# Designing a minibinder against rubrerythrin

The target is a rubrerythrin from Frankiaceae, or possibly one domain of that protein.

Target sequence: MDEQDFRAAARDLSRLDHLDVPELEVVYKLERTSGFFYFQLADSLRNEEAAELLRRNGRGEWGHASRMQQALTIKLGCPYEPSADLEGGYPLGPPPPVDAALLAAIARGERAGDADYQRWAGTEPDPNVARLLRINGREDSQHADRVARVSALLDADM

Its binding site is mostly helical, with some loop residues, and the binder is a 94-residue miniprotein that meets it mainly with two helices.

Starting binder sequence: SALELFRKALISLFNFFLSALSDLDDDDDDDDLEDEFLQFVMREMAKAYKEAKKEEDNEEKLILLAFNLYKSLAEKFKEFMKKLEKRRRRRRRR

Structure prediction before any mutation:
């Protein structure tokens, strides 16, 4: 199981101020991966309310992937269809235990994603592509807030 | 070429709907409806583009194809707006 590919891709993108077509494809793949990860965590929970909040985040990440497909369509000037490799995301290992430390790390990652999206939008000359990036970024912070709600729900179960 | 004009018309339609959606208040509860609509748009654009490539120099067929695409997208957009308004009405009553 090679989580290193996912982490390496995210790290490389975080060093960039601007995304061209190849980088947008990597972001697409990362967003697919994030959705799969949220669904995997949700499936491991017995608390149905917490699981549904994580599934909302998972669906949101696949919505972010759809916006990257939209951005790619605009930049390429023709309809873009992602390959099965991109849609499948990066490999994931077995789900880690869902505890406070994991949820805090996920929330930090989501807020870092917001900052990345806003930075990328700042150098994007196409106003529609820039708007798509900004929406994804703001939604990442909403995802972080929802993860904090999950943490509170799981604490209340104690 | 006629195909190139068709391609530009597709992207113009797509940008039109993106701008129309950007004018709506954005809420996580509405993301699924917007995503459903835009996925429909992307699928229909891809199908139309594949058909257009078969007719690449037939201007009359490409114009008809673009017009039929527009009608389909406009009808789906009306369905989307009805679902969105119904959902927002429920939220206001809460």
């Amino acid at each position: 199981m090679d989580e290193q590919d996912f982490r390496a891709a995210a790290r490389d993108l975080s060093r960039l101020d601007h995304l061209d077509v190849p980088e947008l494809e990597v972001v697409y793949k990362l967003e697919r991966t994030s959705g799969f990860f949220y669904f995997q965590l949700a499936d491991s929970l017995r608390n149905e309310e917490a699981a549904e909040l994580l599934r909302r985040n998972g669906r949101g990440e696949w919505g972010h992937a759809s916006r990257m497909q939209q951005a790619l369509t605009i930049k390429l000037g023709c309809p873009y269809e992602p390959s099965a490799d991109l849609e499948g995301g990066y490999p994931l290992g077995p789900p880690p235990p869902v505890d406070a430390a994991l949820l805090a790390a996920i929330a930090r990652g989501e807020r870092a994603g917001d900052a990345d999206y806003q930075r990328w939008a700042g150098t994007e000359p196409d106003p529609n592509v820039a708007r798509l990036l900004r929406i994804n970024g703001r939604e990442d912070s909403q995802h972080a807030d929802r993860v904090a709600r999950v943490s509170a729900l799981l604490d209340a179960d104690m | 070429s006629a195909l190139e004009l068709f391609r530009k018309a597709l992207i113009s339609l797509f940008n039109f709907f993106l701008s129309a959606l950007s004018d709506l208040d954005d809420d996580d509860d509405d993301d699924d409806l917007e995503d459903e609509f835009l996925q429909f748009v992307m699928r229909e654009m891809a199908k139309a583009y594949k058909e257009a490539k078969k007719e690449e120099d037939n201007e009359e067929k490409l114009i008809l194809l673009a017009f039929n695409l527009y009608k389909s997208l406009a009808e789906k957009f009306k369905e989307f707006m009805k679902k969105l308004e119904k959902r927002r009405r429920r939220r206001r009553r809460r």

The site includes helical target residues from Arg56 to Ile74 and from Asn128 to Gln142, along with the Gly77 to Glu81 loop and Asp126. Residues mentioned here belong to the binder if numbered 50 or below, and otherwise to the target.

All structures and verdicts on binding come from computed predictions, with nothing measured. Each step is compared with the working design, the best one up to that point.

## The edges of the site

Step 1. What follows from L18V in helix 1 and D28Q in helix 2?

Result: The pair is predicted to be harmless but no help, and is not kept. Leu18 only grazes the target, while Val18 rests against Asn128 and Leu132. Gln28 gives up a salt bridge to target Arg146, escapes the like charge of Glu139 and hydrogen-bonds to Gln142. Gains and losses may cancel.

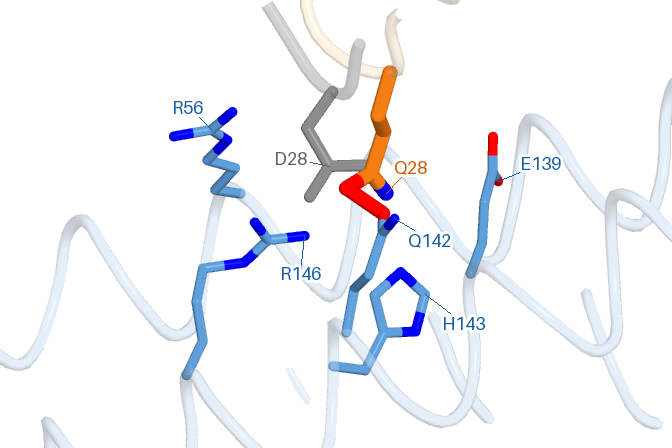
D28Q near target Glu139, Gln142 and Arg146, with the old side chain gray, the new one orange and target residues blue. Dashes in these pictures mark polar contacts in a single prediction; the text counts only contacts that most of the models share.

Step 2. How does the binder fare with N15A, A46N and Y49E?

Result: These replacements are expected to reduce affinity and are dropped. Ala15 cannot keep the hydrogen bond to target Asn128, and Glu49 loses the tyrosine's packing against Cys78 and Pro79. Binder Arg7 also lets go of that loop. New contacts, from Asn46 to Glu81 and Leu18 to Ile74, apparently do not compensate.

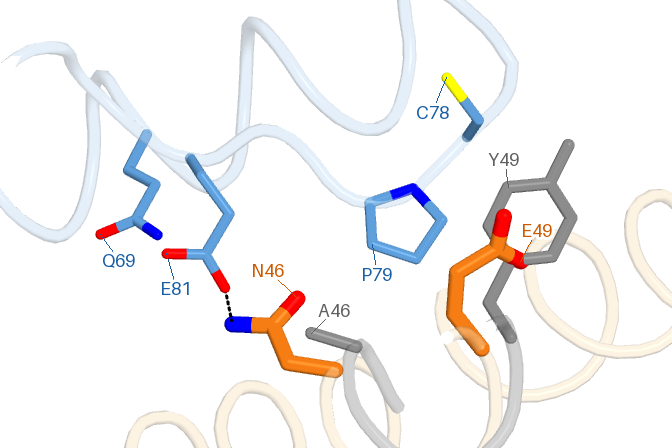
A46N and Y49E beside target Cys78, Pro79 and Glu81.

## The surface around target Thr73 and Ile74

Step 3. What happens with F14R and D29I?

Result: The pair is predicted to be very harmful and is discarded. Phe14 in helix 1 lies against target Gln70, Thr73 and Ile74, and Asp29 forms a salt bridge with Arg56. The variant has no reliable docked position, so its contacts are unknown. Burying arginine's charge against this uncharged patch could be costly.

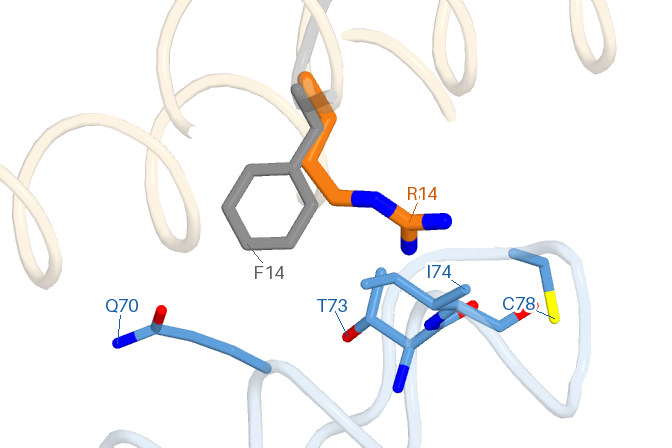
F14R laid onto the earlier design's pose, near target Gln70, Thr73 and Ile74.

Step 4. What do R7W, F14K and S19D do to helix 1?

Result: A large reduction in affinity is expected, and none is kept. Tryptophan replaces an arginine that hydrogen-bonds to the backbone of target Gly77, lysine puts a charge at position 14, and aspartate replaces a serine that skims Asn128. With no trustworthy model of the complex, the blame cannot be divided.

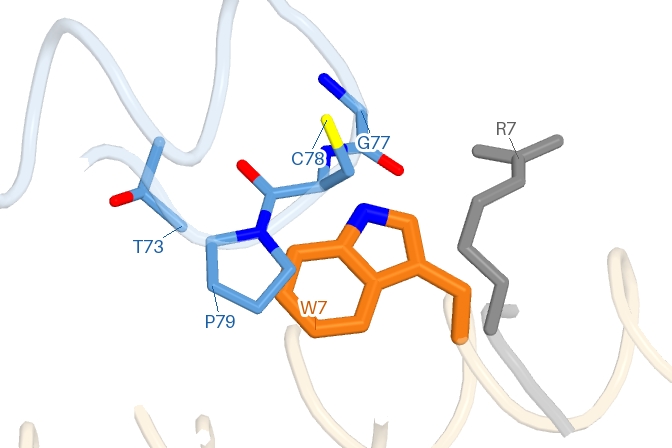
R7W beside target Thr73, Gly77, Cys78 and Pro79.

Step 5. How do the aromatic replacements F14Y and M45F fare?

Result: They are predicted to be strongly harmful and are set aside. The binder's placement becomes uncertain. Tyrosine adds a hydroxyl that may not fit at position 14, while a rigid ring may crowd target Pro79, where flexible Met45 of helix 2 normally sits.

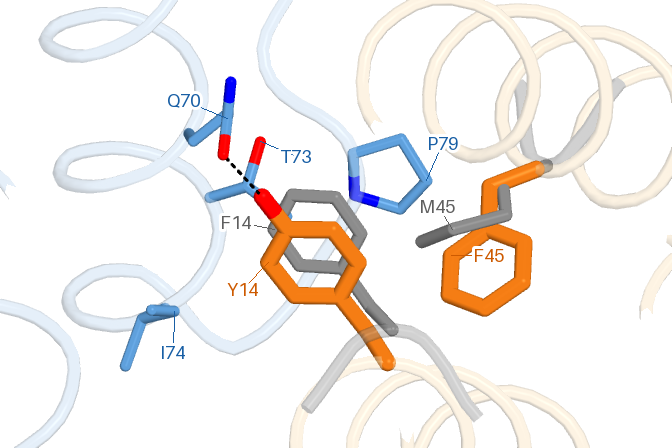
F14Y and M45F near target Gln70, Thr73, Ile74 and Pro79.

Step 6. What comes of pairing F14R with L38V?

Result: Affinity is expected to fall sharply, with no dependable binding geometry, so the working design stands. Phe14 and Leu38 both touch target Gln70, from different helices, and the shorter valine may not reach it. Two poor outcomes with F14R cast suspicion on it, though it is never tested alone.

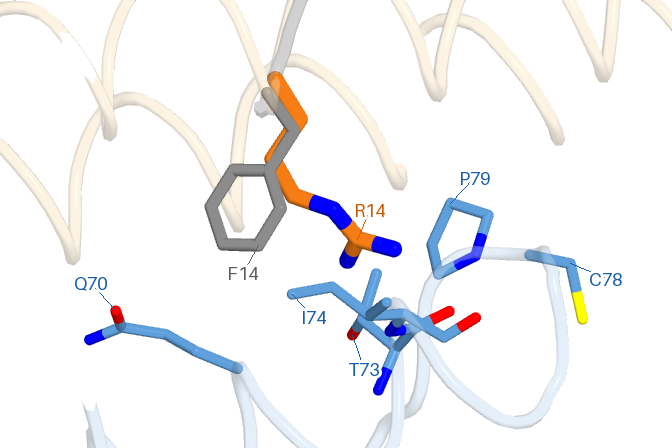
F14R laid onto the earlier design's pose, with target Gln70, Thr73, Ile74 and Pro79.

Step 7. What is the effect of I11Y and D31Y?

Result: The two tyrosines are predicted to be very harmful and are dropped. Ile11 fits against target Thr73 and Gly77, while Asp31 pairs with Arg67 near Glu139. Added bulk or the lost salt bridge could be responsible, but the docking is too uncertain to tell.

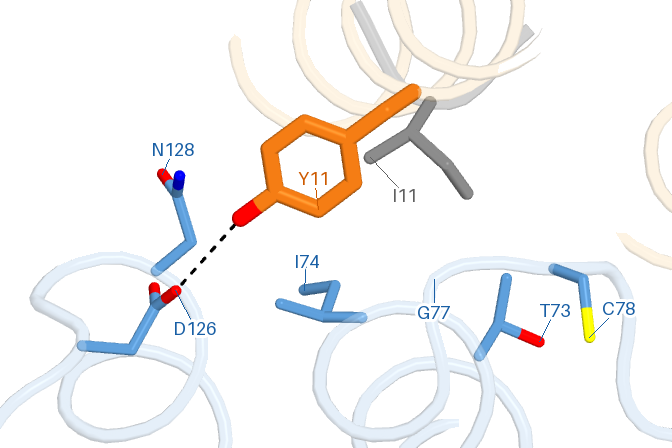
I11Y near target Thr73, Ile74, Gly77 and Cys78.

Step 8. How does the binder respond to L10R, F14I and D29E?

Result: The set is expected to reduce affinity greatly and is not retained. Arginine replaces a leucine resting on target Pro79, isoleucine branches close to the backbone at position 14, and glutamate lengthens the acid facing Arg56. No convincing complex emerges, perhaps because nonpolar packing is disturbed in two places.

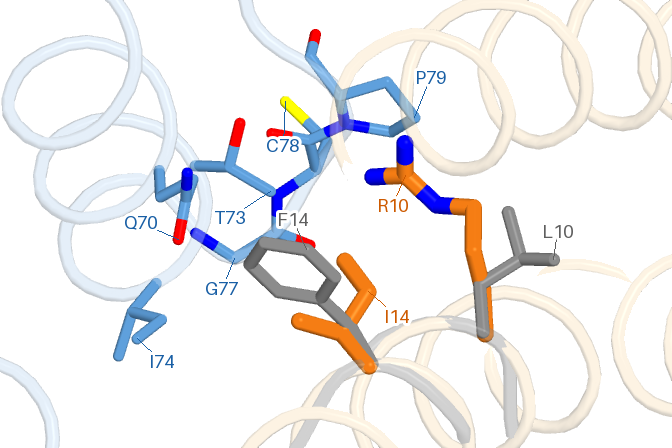
F14I and L10R laid onto the earlier design's pose, near target Thr73, Ile74 and Pro79.

## The polar surfaces around target Asn128 and Arg67

Step 9. What do S19N and Q39E change?

Result: They are expected to enhance affinity, and both enter the working design. Ser19 hardly reaches target Asn128, whereas the longer Asn19 hydrogen-bonds to it. Glu39 settles against Ser66, which glutamine only brushes. Binder Asp28 also gains a salt bridge to Arg138, and Ala46 meets Glu81, so the benefit may be spread widely.

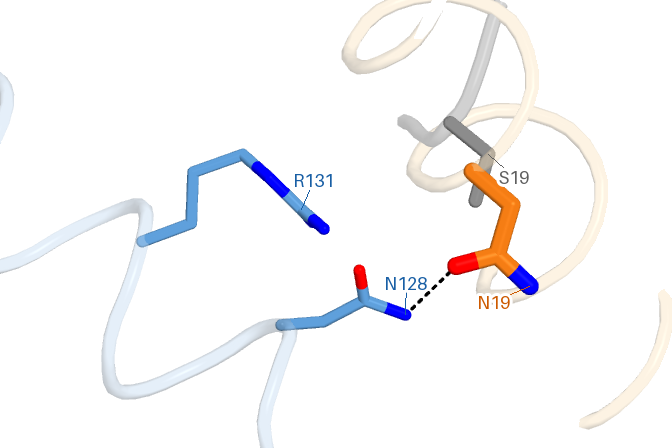
S19N beside target Asn128 and Arg131.

Step 10. What happens when helix 2 takes D32E and D35N?

Result: This pair is predicted to be helpful and is carried forward. Asp35 forms a salt bridge with target Arg67. Asn35 instead packs against that arginine and hydrogen-bonds to Gln70 and the Gly63 backbone, helped by an amide that can both donate and accept. Glu32 goes from no steady contact to grazing Arg59, making position 35 the likelier contributor.

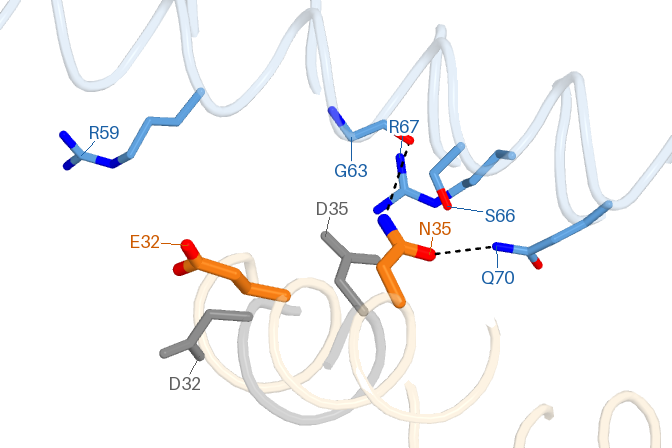
D35N and D32E near target Arg59, Gly63, Arg67 and Gln70.

Step 11. How do L18K and D31A affect the interface?

Result: A steep drop in affinity is expected, and neither stays. Lys18 still touches target Ile74, as leucine does, but brings a positive charge close to Arg131. Ala31 removes both the repulsion from Glu139 and a salt bridge, now with Arg138. Binder Asn15 and Asn19 lose their hydrogen bonds to Asn128, suggesting that helix 1 is unsettled.

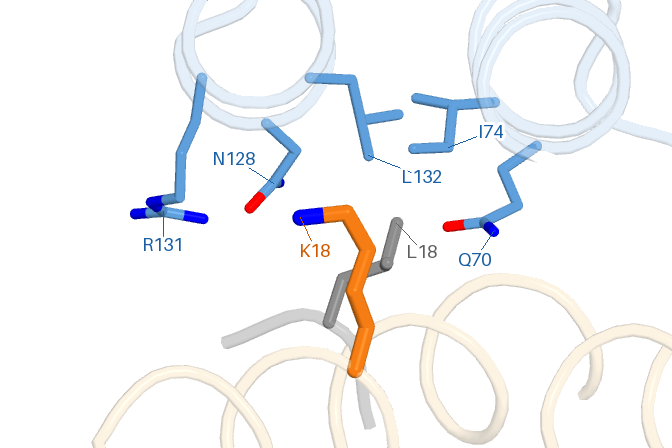
L18K among target Ile74, Asn128, Arg131 and Leu132.

Step 12. What follows from N15R and A46V?

Result: The replacements are predicted to be helpful and join the working design. Arg15 keeps the hydrogen bond to target Asn128, lays its long side chain against Ile74 and forms a salt bridge with Asp126. Val46 adds Pro79 to alanine's contact with Glu81. Binder Asp26 also gains salt bridges to Arg131 and Arg138. Any of these may contribute.

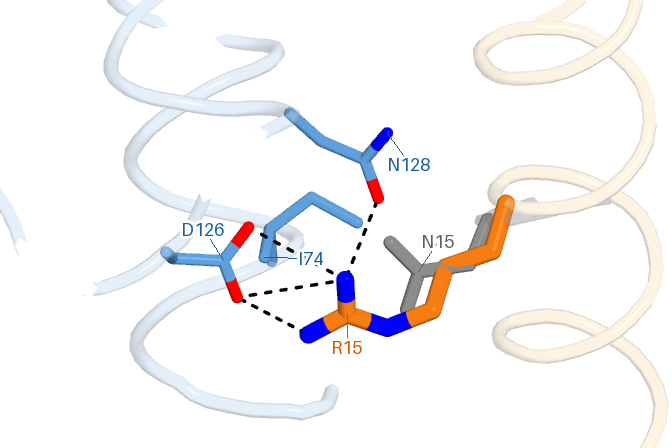
N15R with target Ile74, Asp126 and Asn128.

Step 13. What do D28E and Y49Q do at opposite ends of helix 2?

Result: They are predicted to leave affinity about the same and are not adopted. Glu28 trades packing on target Arg138 for salt bridges to Arg56 and Arg146 and contact with Gln142. Gln49 stays against Pro79 and adds a hydrogen bond to its backbone, while binder Asp26 loses Arg131. Extra polar contacts do not guarantee a predicted gain.

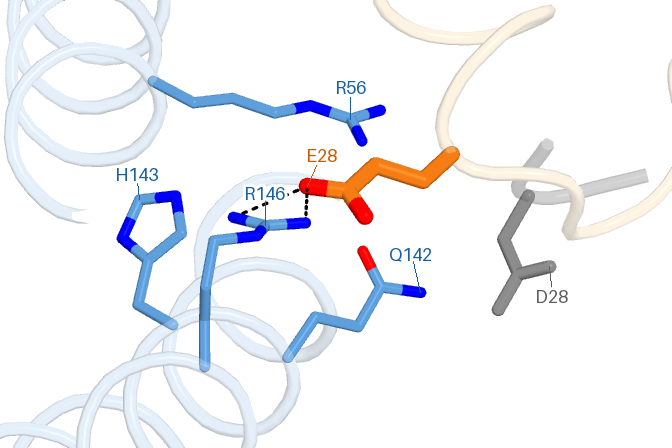
D28E near target Arg56, Gln142 and Arg146, with the old binder laid onto the new pose.

## From the target's Gly77 loop to Arg138

Step 14. How does I11Y fare alongside E39Q?

Result: The combination is expected to reduce affinity and is dropped. Tyr11 hydrogen-bonds to the backbone of target Ile74 and touches Gly77, but loses isoleucine's contact with Cys78. Gln39 still meets Ser66. Farther away, binder Asp26 loses both salt bridges and Asp28 leaves Arg138, so the larger ring may shift the binder.

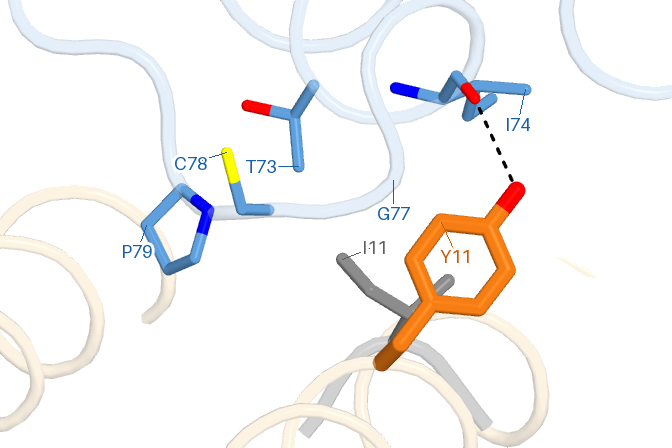
I11Y beside target Ile74, Gly77 and Cys78.

Step 15. What is the effect of I11L and M45G?

Result: They are predicted to be harmful, and the working design is unchanged. Leu11 keeps target Gly77 but exchanges Cys78 for Ile74. Gly45, lacking a side chain, gives up nearly all of methionine's contact with Pro79. Glycine also tends to destabilize helices, making it a plausible but unproven cause.

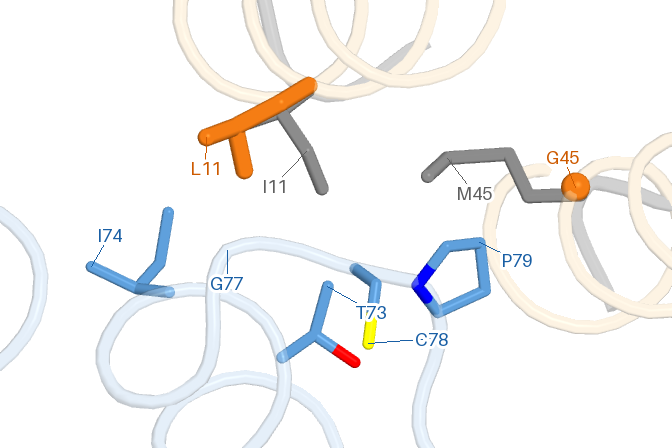
I11L and M45G near target Ile74, Gly77, Cys78 and Pro79.

Step 16. What comes of F14L, L18M and D28P?

Result: Together they are expected to enhance affinity, and all are kept. Leu14 holds target Thr73 and Ile74 but releases Gln70, which the flexible Met18 picks up while retaining Ile74 and Asn128. Pro28 preserves the packing on Arg138 and may suit the start of helix 2. Binder Ile11 gains Thr73, though Met45 leaves Pro79 and Asp26 leaves Arg131. Position 14 can evidently do without a ring in this setting.

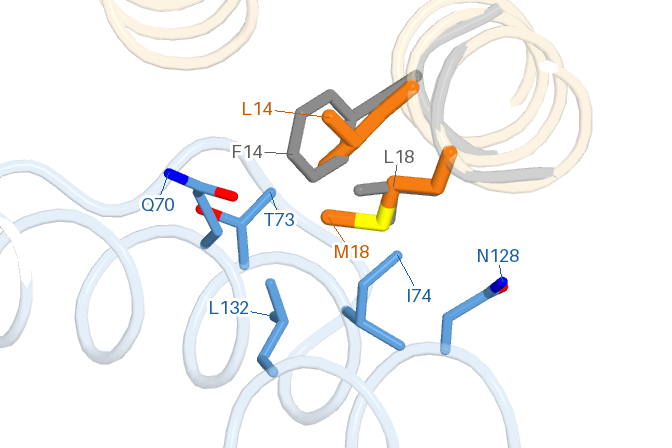
L18M and F14L against target Gln70, Thr73, Ile74 and Asn128.

Step 17. What happens with P28V and E32S?

Result: The pair is predicted to be very harmful and is discarded. Val28 loses proline's contact with target Arg138, and Ser32 lacks even glutamate's glancing contacts. Binder Asp26 loses its Arg138 salt bridge, Asp31 its backbone hydrogen bond to Arg67, and Met18 its contact with Gln70. The start of helix 2 may have shifted.

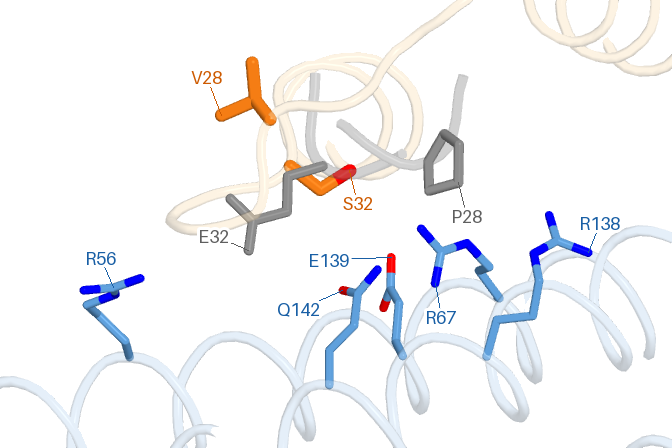
E32S and P28V near target Arg56, Arg67, Arg138 and Glu139.

Step 18. How does the binder fare with R15F and Y49I?

Result: These are expected to reduce affinity sharply, and neither is kept. Phe15 touches target Ile74 and Asn128 but cannot make arginine's salt bridge to Asp126 or its hydrogen bond, and binder Asn19 also loses its bond to Asn128. Ile49 retains tyrosine's contacts with Cys78 and Pro79, so position 15 is the likelier cause.

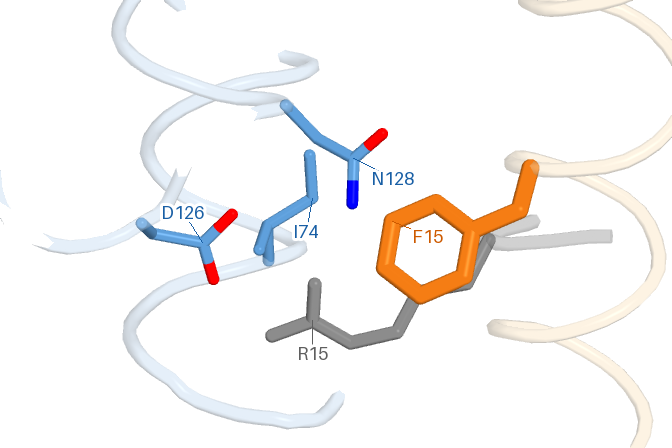
R15F beside target Ile74, Asp126 and Asn128.

## The whole interface

The best design is the one from step 16, carrying F14L, N15R, L18M, S19N, D28P, D32E, D35N, Q39E and A46V. Its interface is confidently modelled, and its predicted binding is far better than that of the starting binder.

Final binder sequence: SALELFRKALISLLRFFMNALSDLDDDPDDDELENEFLEFVMREMVKAYKEAKKEEDNEEKLILLAFNLYKSLAEKFKEFMKKLEKRRRRRRRR

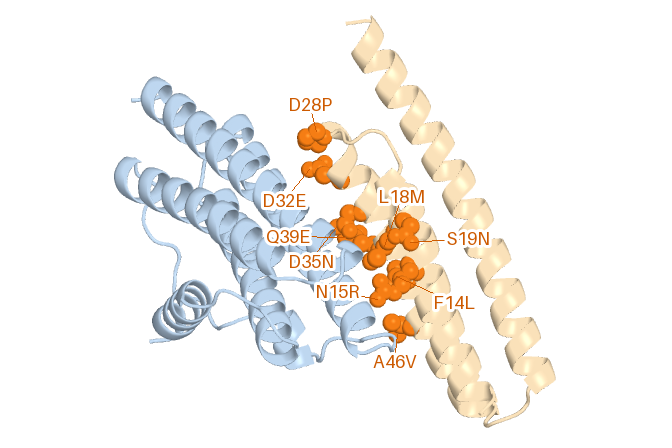
The whole final complex, with the target pale blue, the binder pale orange and side chains that differ from the start as orange spheres.

The predictions favor a nonpolar strip on binder helix 1, with Leu10, Ile11, Leu14 and Met18 covering target Gln70, Thr73, Ile74 and the loop through Pro79. Polar side chains border it: Arg7 bonds to the Gly77 backbone, Arg15 reaches Asp126 and Asn128, and Asn19 also bonds to Asn128.

On helix 2, they favor an amide at position 35 for target Gly63 and Gln70, glutamate at 39 by Ser66, and nonpolar Leu38 and Met42 over Gln70. Val46, Tyr49 and Lys50 meet the target loop, although position 49 also appears to accept glutamine. Binder Asp26, Asp31 and Glu34 answer the positive charges of Arg138 and Arg131, with Pro28 resting on Arg138.

The predictions disfavor variants with a positive charge at 14 or 18, tyrosine at 11 or 14, glycine at 45, or no hydrogen-bonding side chain at 15. The same goes for variants that lose the acid at 31, or the proline at 28 together with the acid at 32. Because every replacement is made alongside others, these preferences remain inferences about individual positions.